# Mutating a minibinder against a Boletales EthD domain-containing protein

The target is an EthD domain-containing protein from Boletales, possibly a single domain of it.

Target sequence: MSLRTDRVRITGSFKRKEGVSKEDFDNFWLNEHPKLFNSLDVVKKNILKYEQAHANEVVSKTLVDSGLNVAPFDAMAVFEASTFEALMEVFKSDEYRKTVGAESIKYFERGGQMFAANFATITDN

Starting binder sequence: MTEEEKKELKKAGMIIALAYLAVQFSPKVSKKAAEKIMKQQIEHEGSDVELARIIQQILKDDQ

Predicted starting complex, target first:
């Protein structure tokens, strides 16, 4: 078993903007953001996988109440592309910034963390 | 397009992309600078080389 060499994976963590409800944030991110994102030719060409993790507040509270260190984010996104440069082509795109970027700033707060990885799938049932 | 022009465009593109991410993820970019950069990235109508230069100046002024 080896790490994949045909893709890179980047994860980003985010908080919602102050004043935005979890319901409104989750609806925008799940139902509107992907429409904008996937409409772009650079995305269709370069993005091999886009997954969203929406914070589960009930489970998160249980973990926090148990004394565990739980990341305080509303969202984690996973992107895969063939290379880091292919992923950067999305963000340097004027069309991406003026559509996805412009709408996303209404819902996402500044701050968060990135994690860049090579990966292997160990089990996939 | 010359090889020098292609190289300059590639460099500008990387500056633009990394600055977009820095607005979101960099604790070293002030809130004020992040707002200026994002405004430029959304509103800019000129070349990528010009946008990259504007972004670099905003970051320089933020130091």

All structures and binding effects here are computed predictions, not experimental measurements.

## 1. H44Y

What does the binder mutation H44Y do to affinity for the target?

Prediction: It lowers it, so the starting design remains the incumbent. The binder's His44, in a loop after helix 2, makes a backbone hydrogen bond with the target's Lys98. Tyr44 loses it and only grazes the target's Asp94 and Lys98. The larger ring seems to find little to rest against, though the contacts do not settle the cause.

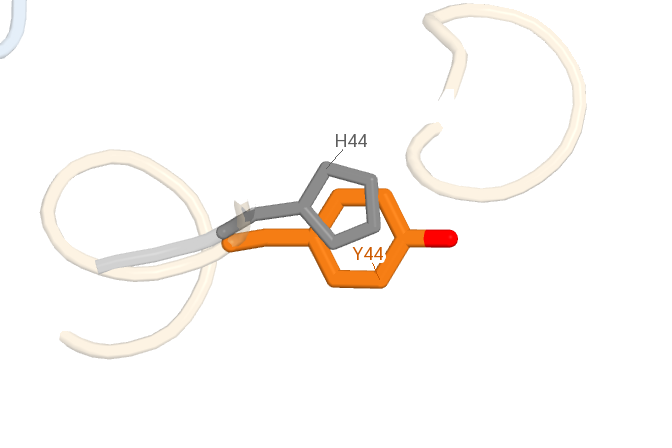
H44Y, with the old side chain gray and the new one orange; target residues, blue in the close-ups, are too distant to be drawn here. Dashes in these pictures mark polar contacts in a single prediction; the description keeps to bonds found in a majority of the models.

## 2. V23P/F25A

How does predicted affinity change with V23P/F25A?

Prediction: It falls sharply, and the variant cannot be placed reliably on the target. In helix 1, Val23 makes a backbone hydrogen bond to the target's Arg110, while Phe25 covers its Gly12, Phe14, Gly112, Gln113 and Met114. Proline can distort a helix and alanine gives up the whole ring, so either could be responsible.

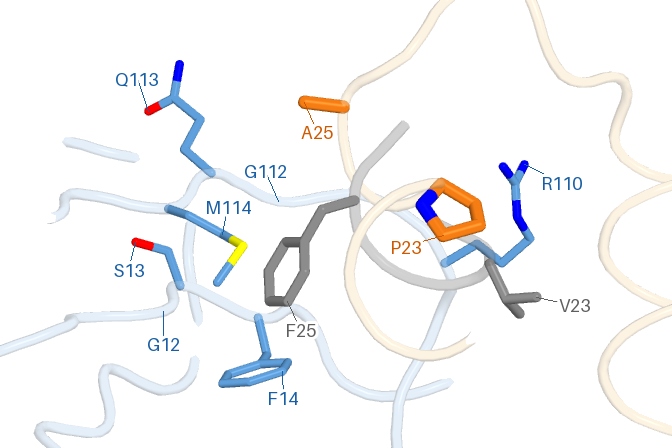
V23P/F25A laid onto the incumbent's pose, near target residues including Phe14, Arg110 and Met114.

## 3. Y20M

Should I worry about what Y20M does to binding?

Prediction: Yes, binding is expected to be far worse, with no dependable bound arrangement. Tyr20, in helix 1, lies against the target's Phe91, Tyr96, Arg97 and Gly101. A flexible methionine probably cannot replace a broad, rigid ring among these aromatic neighbours.

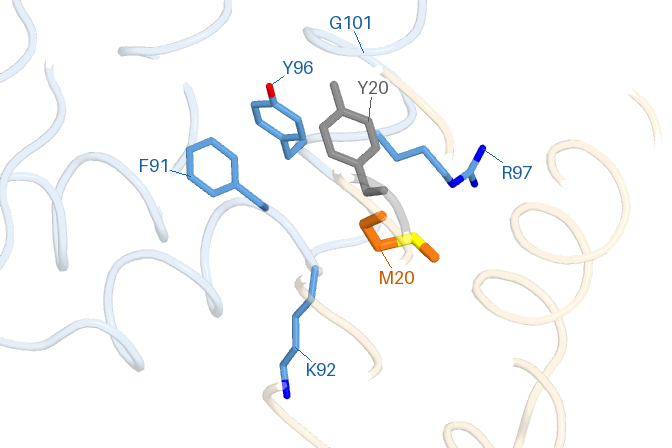
Y20M with the target's Phe91, Lys92, Tyr96, Arg97 and Gly101.

## 4. Q24W

How would you characterise the effect of Q24W on binding?

Prediction: Favourable. Modelled binding improves, and this variant becomes the incumbent. Gln24, in helix 1, touches the target's Phe14 and hydrogen-bonds to the backbone of its Glu109. Trp24 trades these for contact with the target's Ser104, Ile105, Phe108 and Glu109, and extends the backbone pairing with Gly111 to Gly112. The large indole likely fills space that glutamine leaves open. The binder's Gln41 also gains a hydrogen bond to the target's Arg97.

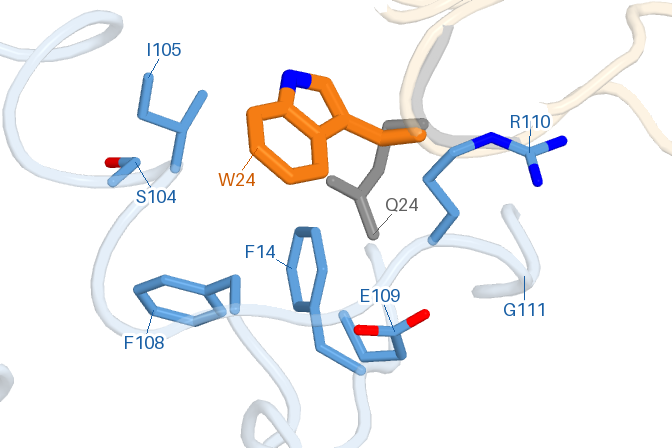
Q24W among target residues including Phe14, Ser104, Ile105, Phe108 and Glu109.

## 5. L21F

Does L21F improve binding to the target?

Prediction: No, it makes modelled binding much worse, and the binder's placement becomes uncertain. Leu21, in helix 1, nestles against the target's Met88, Phe91 and Met114. Phenylalanine is hydrophobic too, but may be too bulky or the wrong shape for this patch.

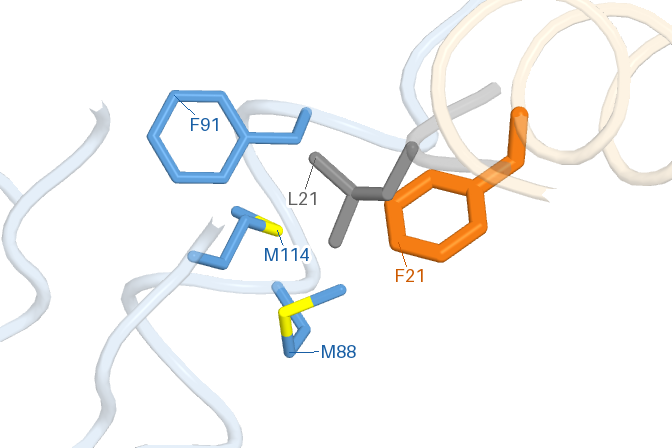
L21F with the target's Met88, Phe91 and Met114.

## 6. V29I

How does V29I change binding?

Prediction: It leaves computed binding about as is, and the incumbent stays. In the loop between helices 1 and 2, valine and isoleucine make the same backbone hydrogen bond to the target's Arg110. A main-chain interaction has little obvious use for an extra side-chain carbon.

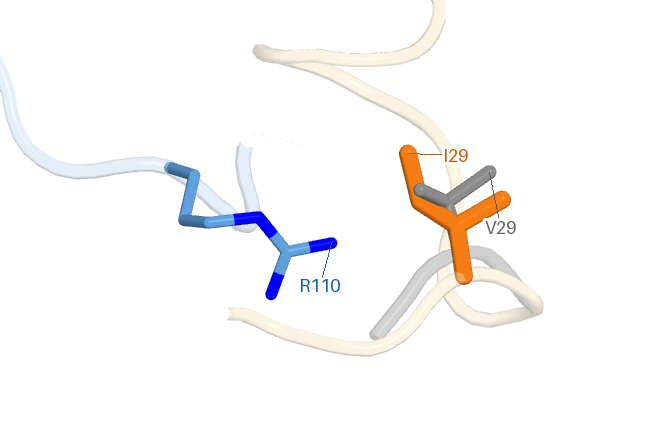
V29I beside the target's Arg110.

## 7. S30L/I42L

What does S30L/I42L do to affinity for the target?

Prediction: It lowers it greatly, leaving no trustworthy model of the complex. Ser30, in the connecting loop, only brushes the target's Arg110, while Ile42 in helix 2 rests against its Ala102. A bulky leucine might disturb the loop, or the altered branching at position 42 might spoil the fit; this variant cannot separate them.

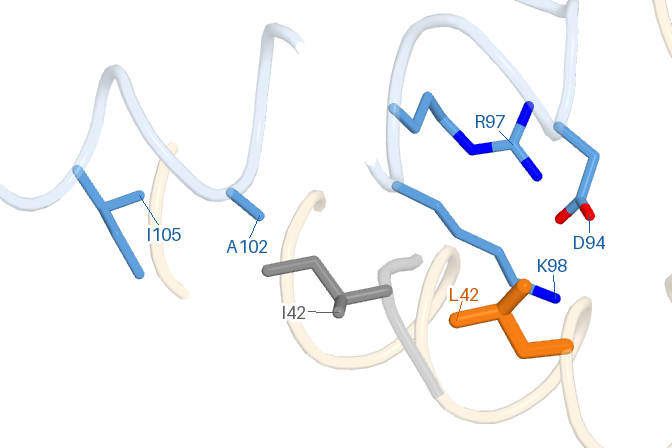
I42L laid onto the incumbent's pose, near target residues including Lys98, Ala102 and Ile105.

## 8. I15L

How does predicted affinity change with I15L?

Prediction: It holds steady, so Ile15 is kept. Neither residue makes lasting contact with the target from this position in helix 1, which plausibly explains why a swap between similar hydrophobic side chains goes unnoticed.

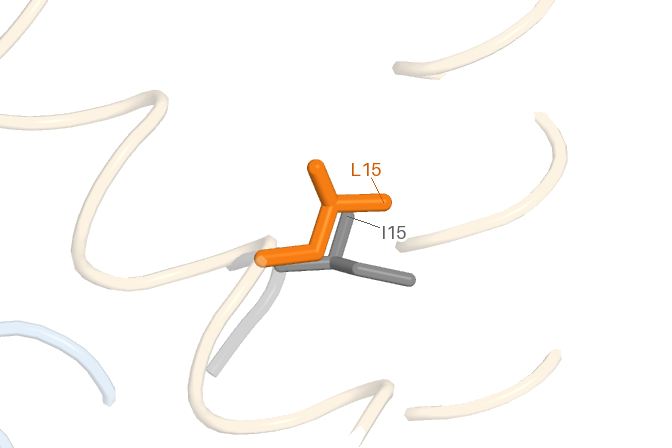
I15L, with no target residue near enough to be drawn.

## 9. H44F

Should I worry about what H44F does to binding?

Prediction: No, it seems to leave modelled binding alone, and the incumbent is unchanged. Phe44 preserves the backbone hydrogen bond that His44 makes with the target's Lys98. Tyrosine's poorer result may involve its hydroxyl, but it was tried before Trp24 was in place, so the comparison is imperfect.

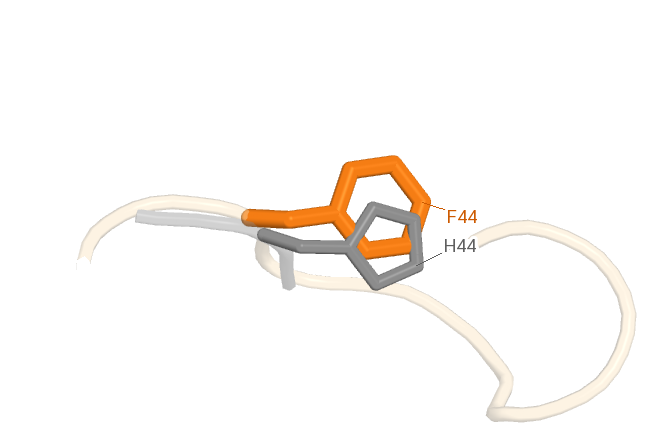
H44F, with no target residue near enough to be drawn.

## 10. W24T

How would you characterise the effect of W24T on binding?

Prediction: Strongly unfavourable. Computed binding suffers badly, and Trp24 stays. Threonine touches the target's Phe14 and keeps the backbone bond to Gly111, but loses the bond to Gly112 and the contacts with Ser104, Ile105, Phe108 and Glu109. The hydrogen bond from the binder's Gln41 to the target's Arg97 goes too. Like the glutamine comparison, this suggests that the site rewards a large ring.

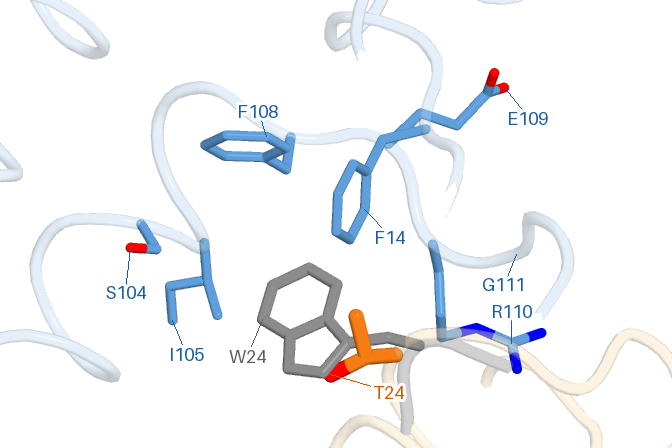
W24T among target residues including Phe14, Ser104, Ile105, Phe108 and Glu109.

## 11. F25Q

Does F25Q improve binding to the target?

Prediction: No, it is roughly neutral in the model, so Phe25 remains. Gln25 loses the target's Gly12 but still lies along Phe14, Gly112, Gln113 and Met114, and hydrogen-bonds to the backbone of Ser13. That bond may offset the missing ring. Elsewhere, the binder's Met14 and Lys31 gain contact with the target's Phe84 and Arg110 respectively, while Trp24 loses contact with the target's Glu109.

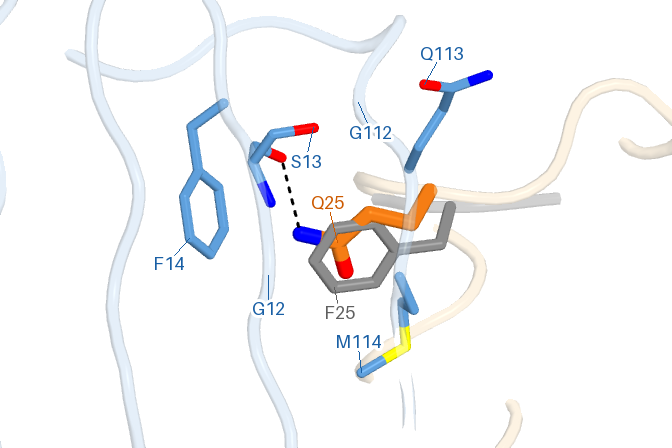
F25Q with target residues including Ser13, Phe14, Gln113 and Met114.

## 12. F25L

How does F25L change binding?

Prediction: It erodes modelled binding severely, and no convincing docked position emerges. Leucine offers neither the flat face that Phe25 lays over the target's strands around Phe14 and Met114 nor glutamine's hydrogen bond to the target's Ser13. Hydrophobicity alone is apparently not enough here.

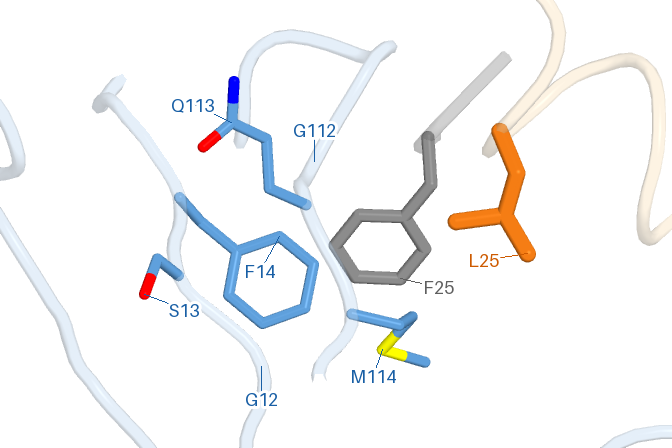
F25L with target residues including Ser13, Phe14, Gln113 and Met114.

## 13. M38V

What does M38V do to affinity for the target?

Prediction: It lowers it substantially. Like Met38, valine touches the target's Ile105 from helix 2, but other contacts shift. The binder's Tyr20 loses the target's Arg97 and Gly101, and Trp24 loses the target's Ser104 while gaining Arg110. Methionine's long side chain may help seat these rings in a way that short, branched valine cannot.

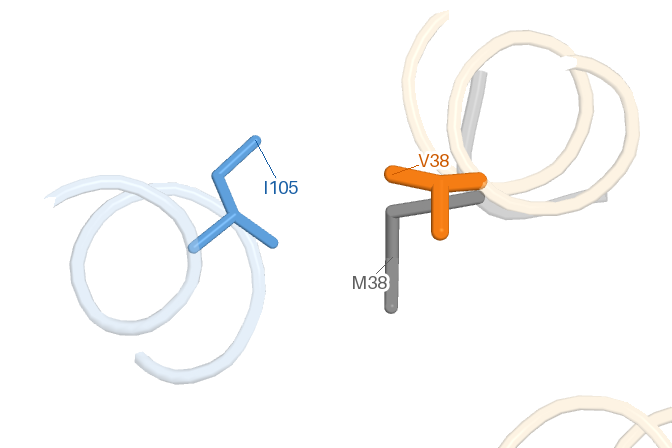
M38V beside the target's Ile105.

## 14. Q41L

How does predicted affinity change with Q41L?

Prediction: It rises, and the variant takes over as incumbent, carrying Q24W/Q41L. In helix 2, Leu41 gives up glutamine's side-chain hydrogen bond to the target's Arg97 but retains the backbone bond and the packing. The lost bond therefore seems dispensable. Leucine may suit the nonpolar stem of arginine or steady the helix, although no new contact explains the gain.

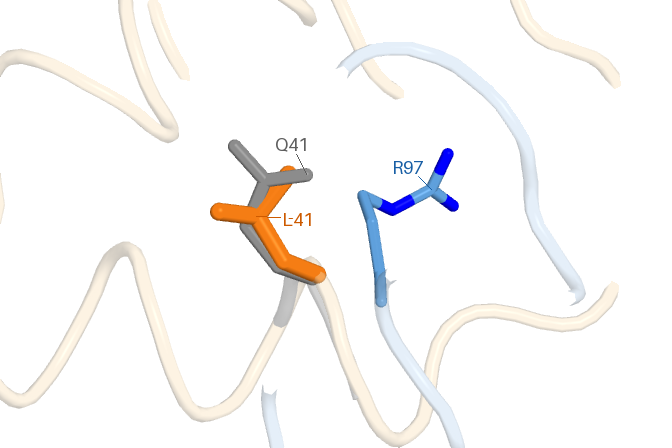
Q41L beside the target's Arg97.

## 15. K31D/H44F

Should I worry about what K31D/H44F does to binding?

Prediction: No, it should enhance it, and both mutations join the incumbent. Lys31, in helix 2, skims the like-charged Arg110 of the target, whereas Asp31 forms a salt bridge with it. The binder's Trp24 also gains contact with that arginine. Phe44 now loses the backbone bond to the target's Lys98, so that bond is apparently not essential. Since H44F alone was neutral in an earlier incumbent, the charge reversal is the likelier contributor, though K31D is not tested alone.

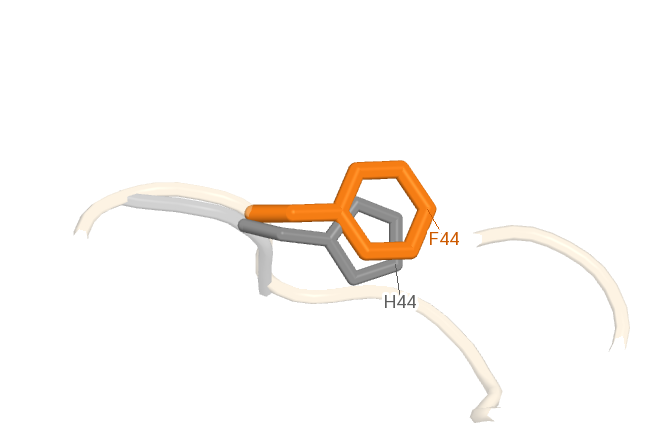
H44F from this variant, with no target residue near enough to be drawn.

## 16. A17G/D31E

How would you characterise the effect of A17G/D31E on binding?

Prediction: Unfavourable. Modelled binding suffers, and the incumbent stands. Ala17, in helix 1, tucks against the target's Met88, Phe91 and Lys92, which glycine hardly reaches. Glu31 keeps the salt bridge to the target's Arg110, and the binder's Leu18 picks up the target's Met88. Losing alanine's methyl group and helix preference is a plausible cause, but the longer acid could also contribute.

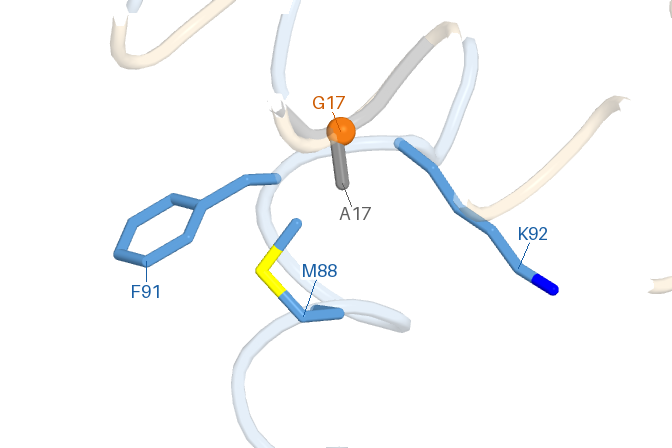
A17G with the target's Met88, Phe91 and Lys92.

## 17. G13Q

Does G13Q improve binding to the target?

Prediction: No, it makes computed binding worse. Gly13, in helix 1, scarcely meets the target's Lys92, while glutamine rests against it. The binder's Tyr20 also regains the target's Arg97, but Met14 and Trp24 lose the target's Phe84 and Arg110 respectively. The added side chain may nudge the helix away from a better fit.

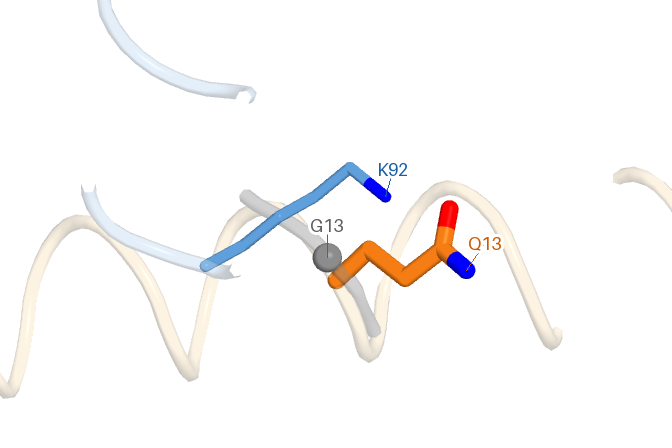
G13Q beside the target's Lys92.

## 18. Y20V/L21W

How does Y20V/L21W change binding?

Prediction: It erodes modelled binding heavily, and the incumbent stays. Val20 touches the target's Phe91 and Arg97 but loses tyrosine's contacts with Tyr96 and Gly101. Trp21 keeps leucine's partners and adds the target's Phe84 and Leu87. Meanwhile, the binder's Met14 and Ala17 lose the target's Phe84 and Phe91 respectively, though Ile42 gains a backbone bond to the target's Lys98. Either mutation could be at fault, since removing the ring at 20 and adding one at 21 each fared badly before.

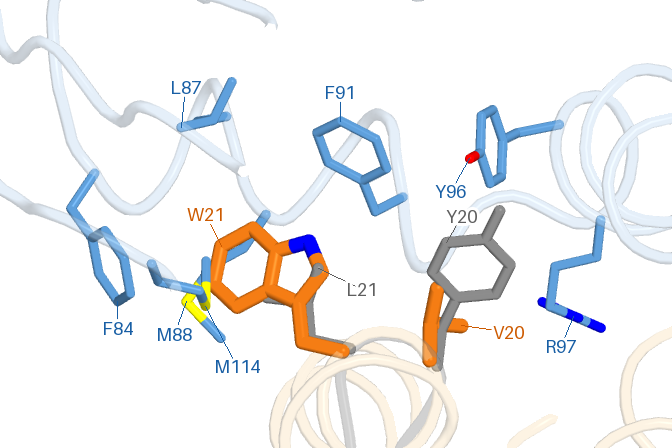
Y20V/L21W among target residues including Phe84, Leu87, Met88, Phe91 and Tyr96.

## 19. V29I

What does V29I do to the present incumbent's affinity?

Prediction: Nothing meaningful; computed affinity holds steady and Val29 is kept. This time isoleucine loses the backbone bond to the target's Arg110 and makes only glancing contact, while the binder's Met38 gains the target's Gly101. These changes may cancel, or both may matter little.

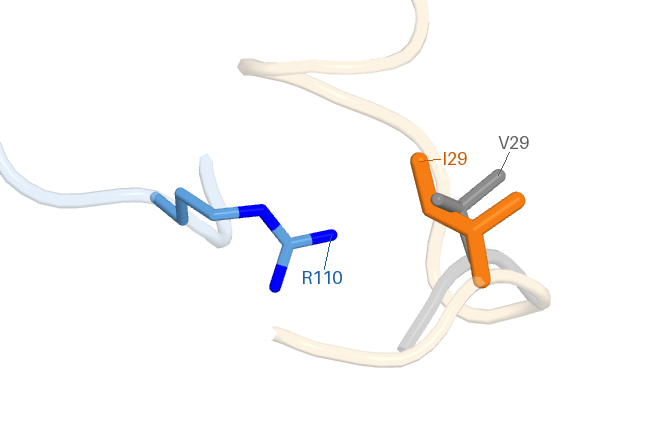
V29I beside the target's Arg110.

## What does this target want from a binder?

The best design overall carries Q24W/K31D/Q41L/H44F. It is predicted to bind far better than the starting design, with a confidently modelled interface.

Final binder sequence: MTEEEKKELKKAGMIIALAYLAVWFSPKVSDKAAEKIMKQLIEFEGSDVELARIIQQILKDDQ

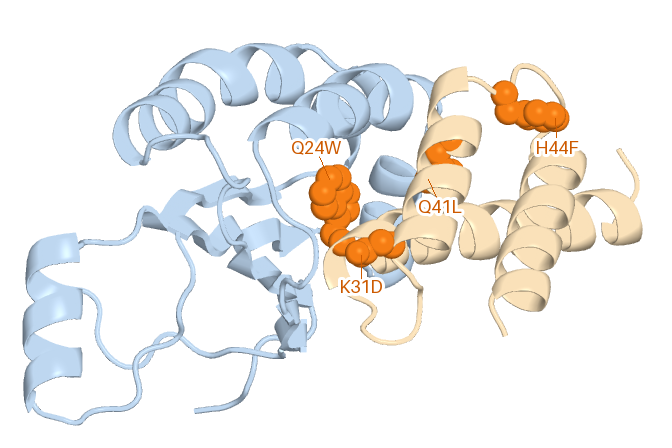
The final complex, with the target pale blue, the binder pale orange and the side chains that differ from the start as orange spheres.

The predictions favour a closely fitted, largely hydrophobic face on helix 1. Tyr20 supplies a ring against the target's Phe91 and Tyr96, and Leu21 a medium-sized aliphatic chain against its Met88, Phe91 and Met114. Position 24 does best with tryptophan, spanning the target's Ile105 and Phe108 while its backbone pairs with Gly111 and Gly112. Position 25 accepts phenylalanine or a hydrogen-bonding glutamine over the target's strands. Small residues appear to suit positions 13 and 17, with glycine and alanine retained there.

On helix 2, the predictions favour the long Met38 against the target's Ile105, leucine at 41 against its Arg97 and, less certainly, aspartate at 31 opposite its Arg110. That arginine also bonds to the binder's backbone at Val23, Ser26 and Val29, and a salt bridge links the binder's Glu45 to the target's Lys98. Positions 15 and 29 tolerate conservative swaps, and 44 accepts histidine or phenylalanine.

The predictions argue against shrinking positions 20, 24 or 38, enlarging 13 or 21, and placing leucine at 25 or tyrosine at 44. V23P/F25A, S30L/I42L and A17G/D31E are disfavoured as pairs, with individual blame unresolved. Throughout, a new contact seems worthwhile only when the surrounding fit survives it.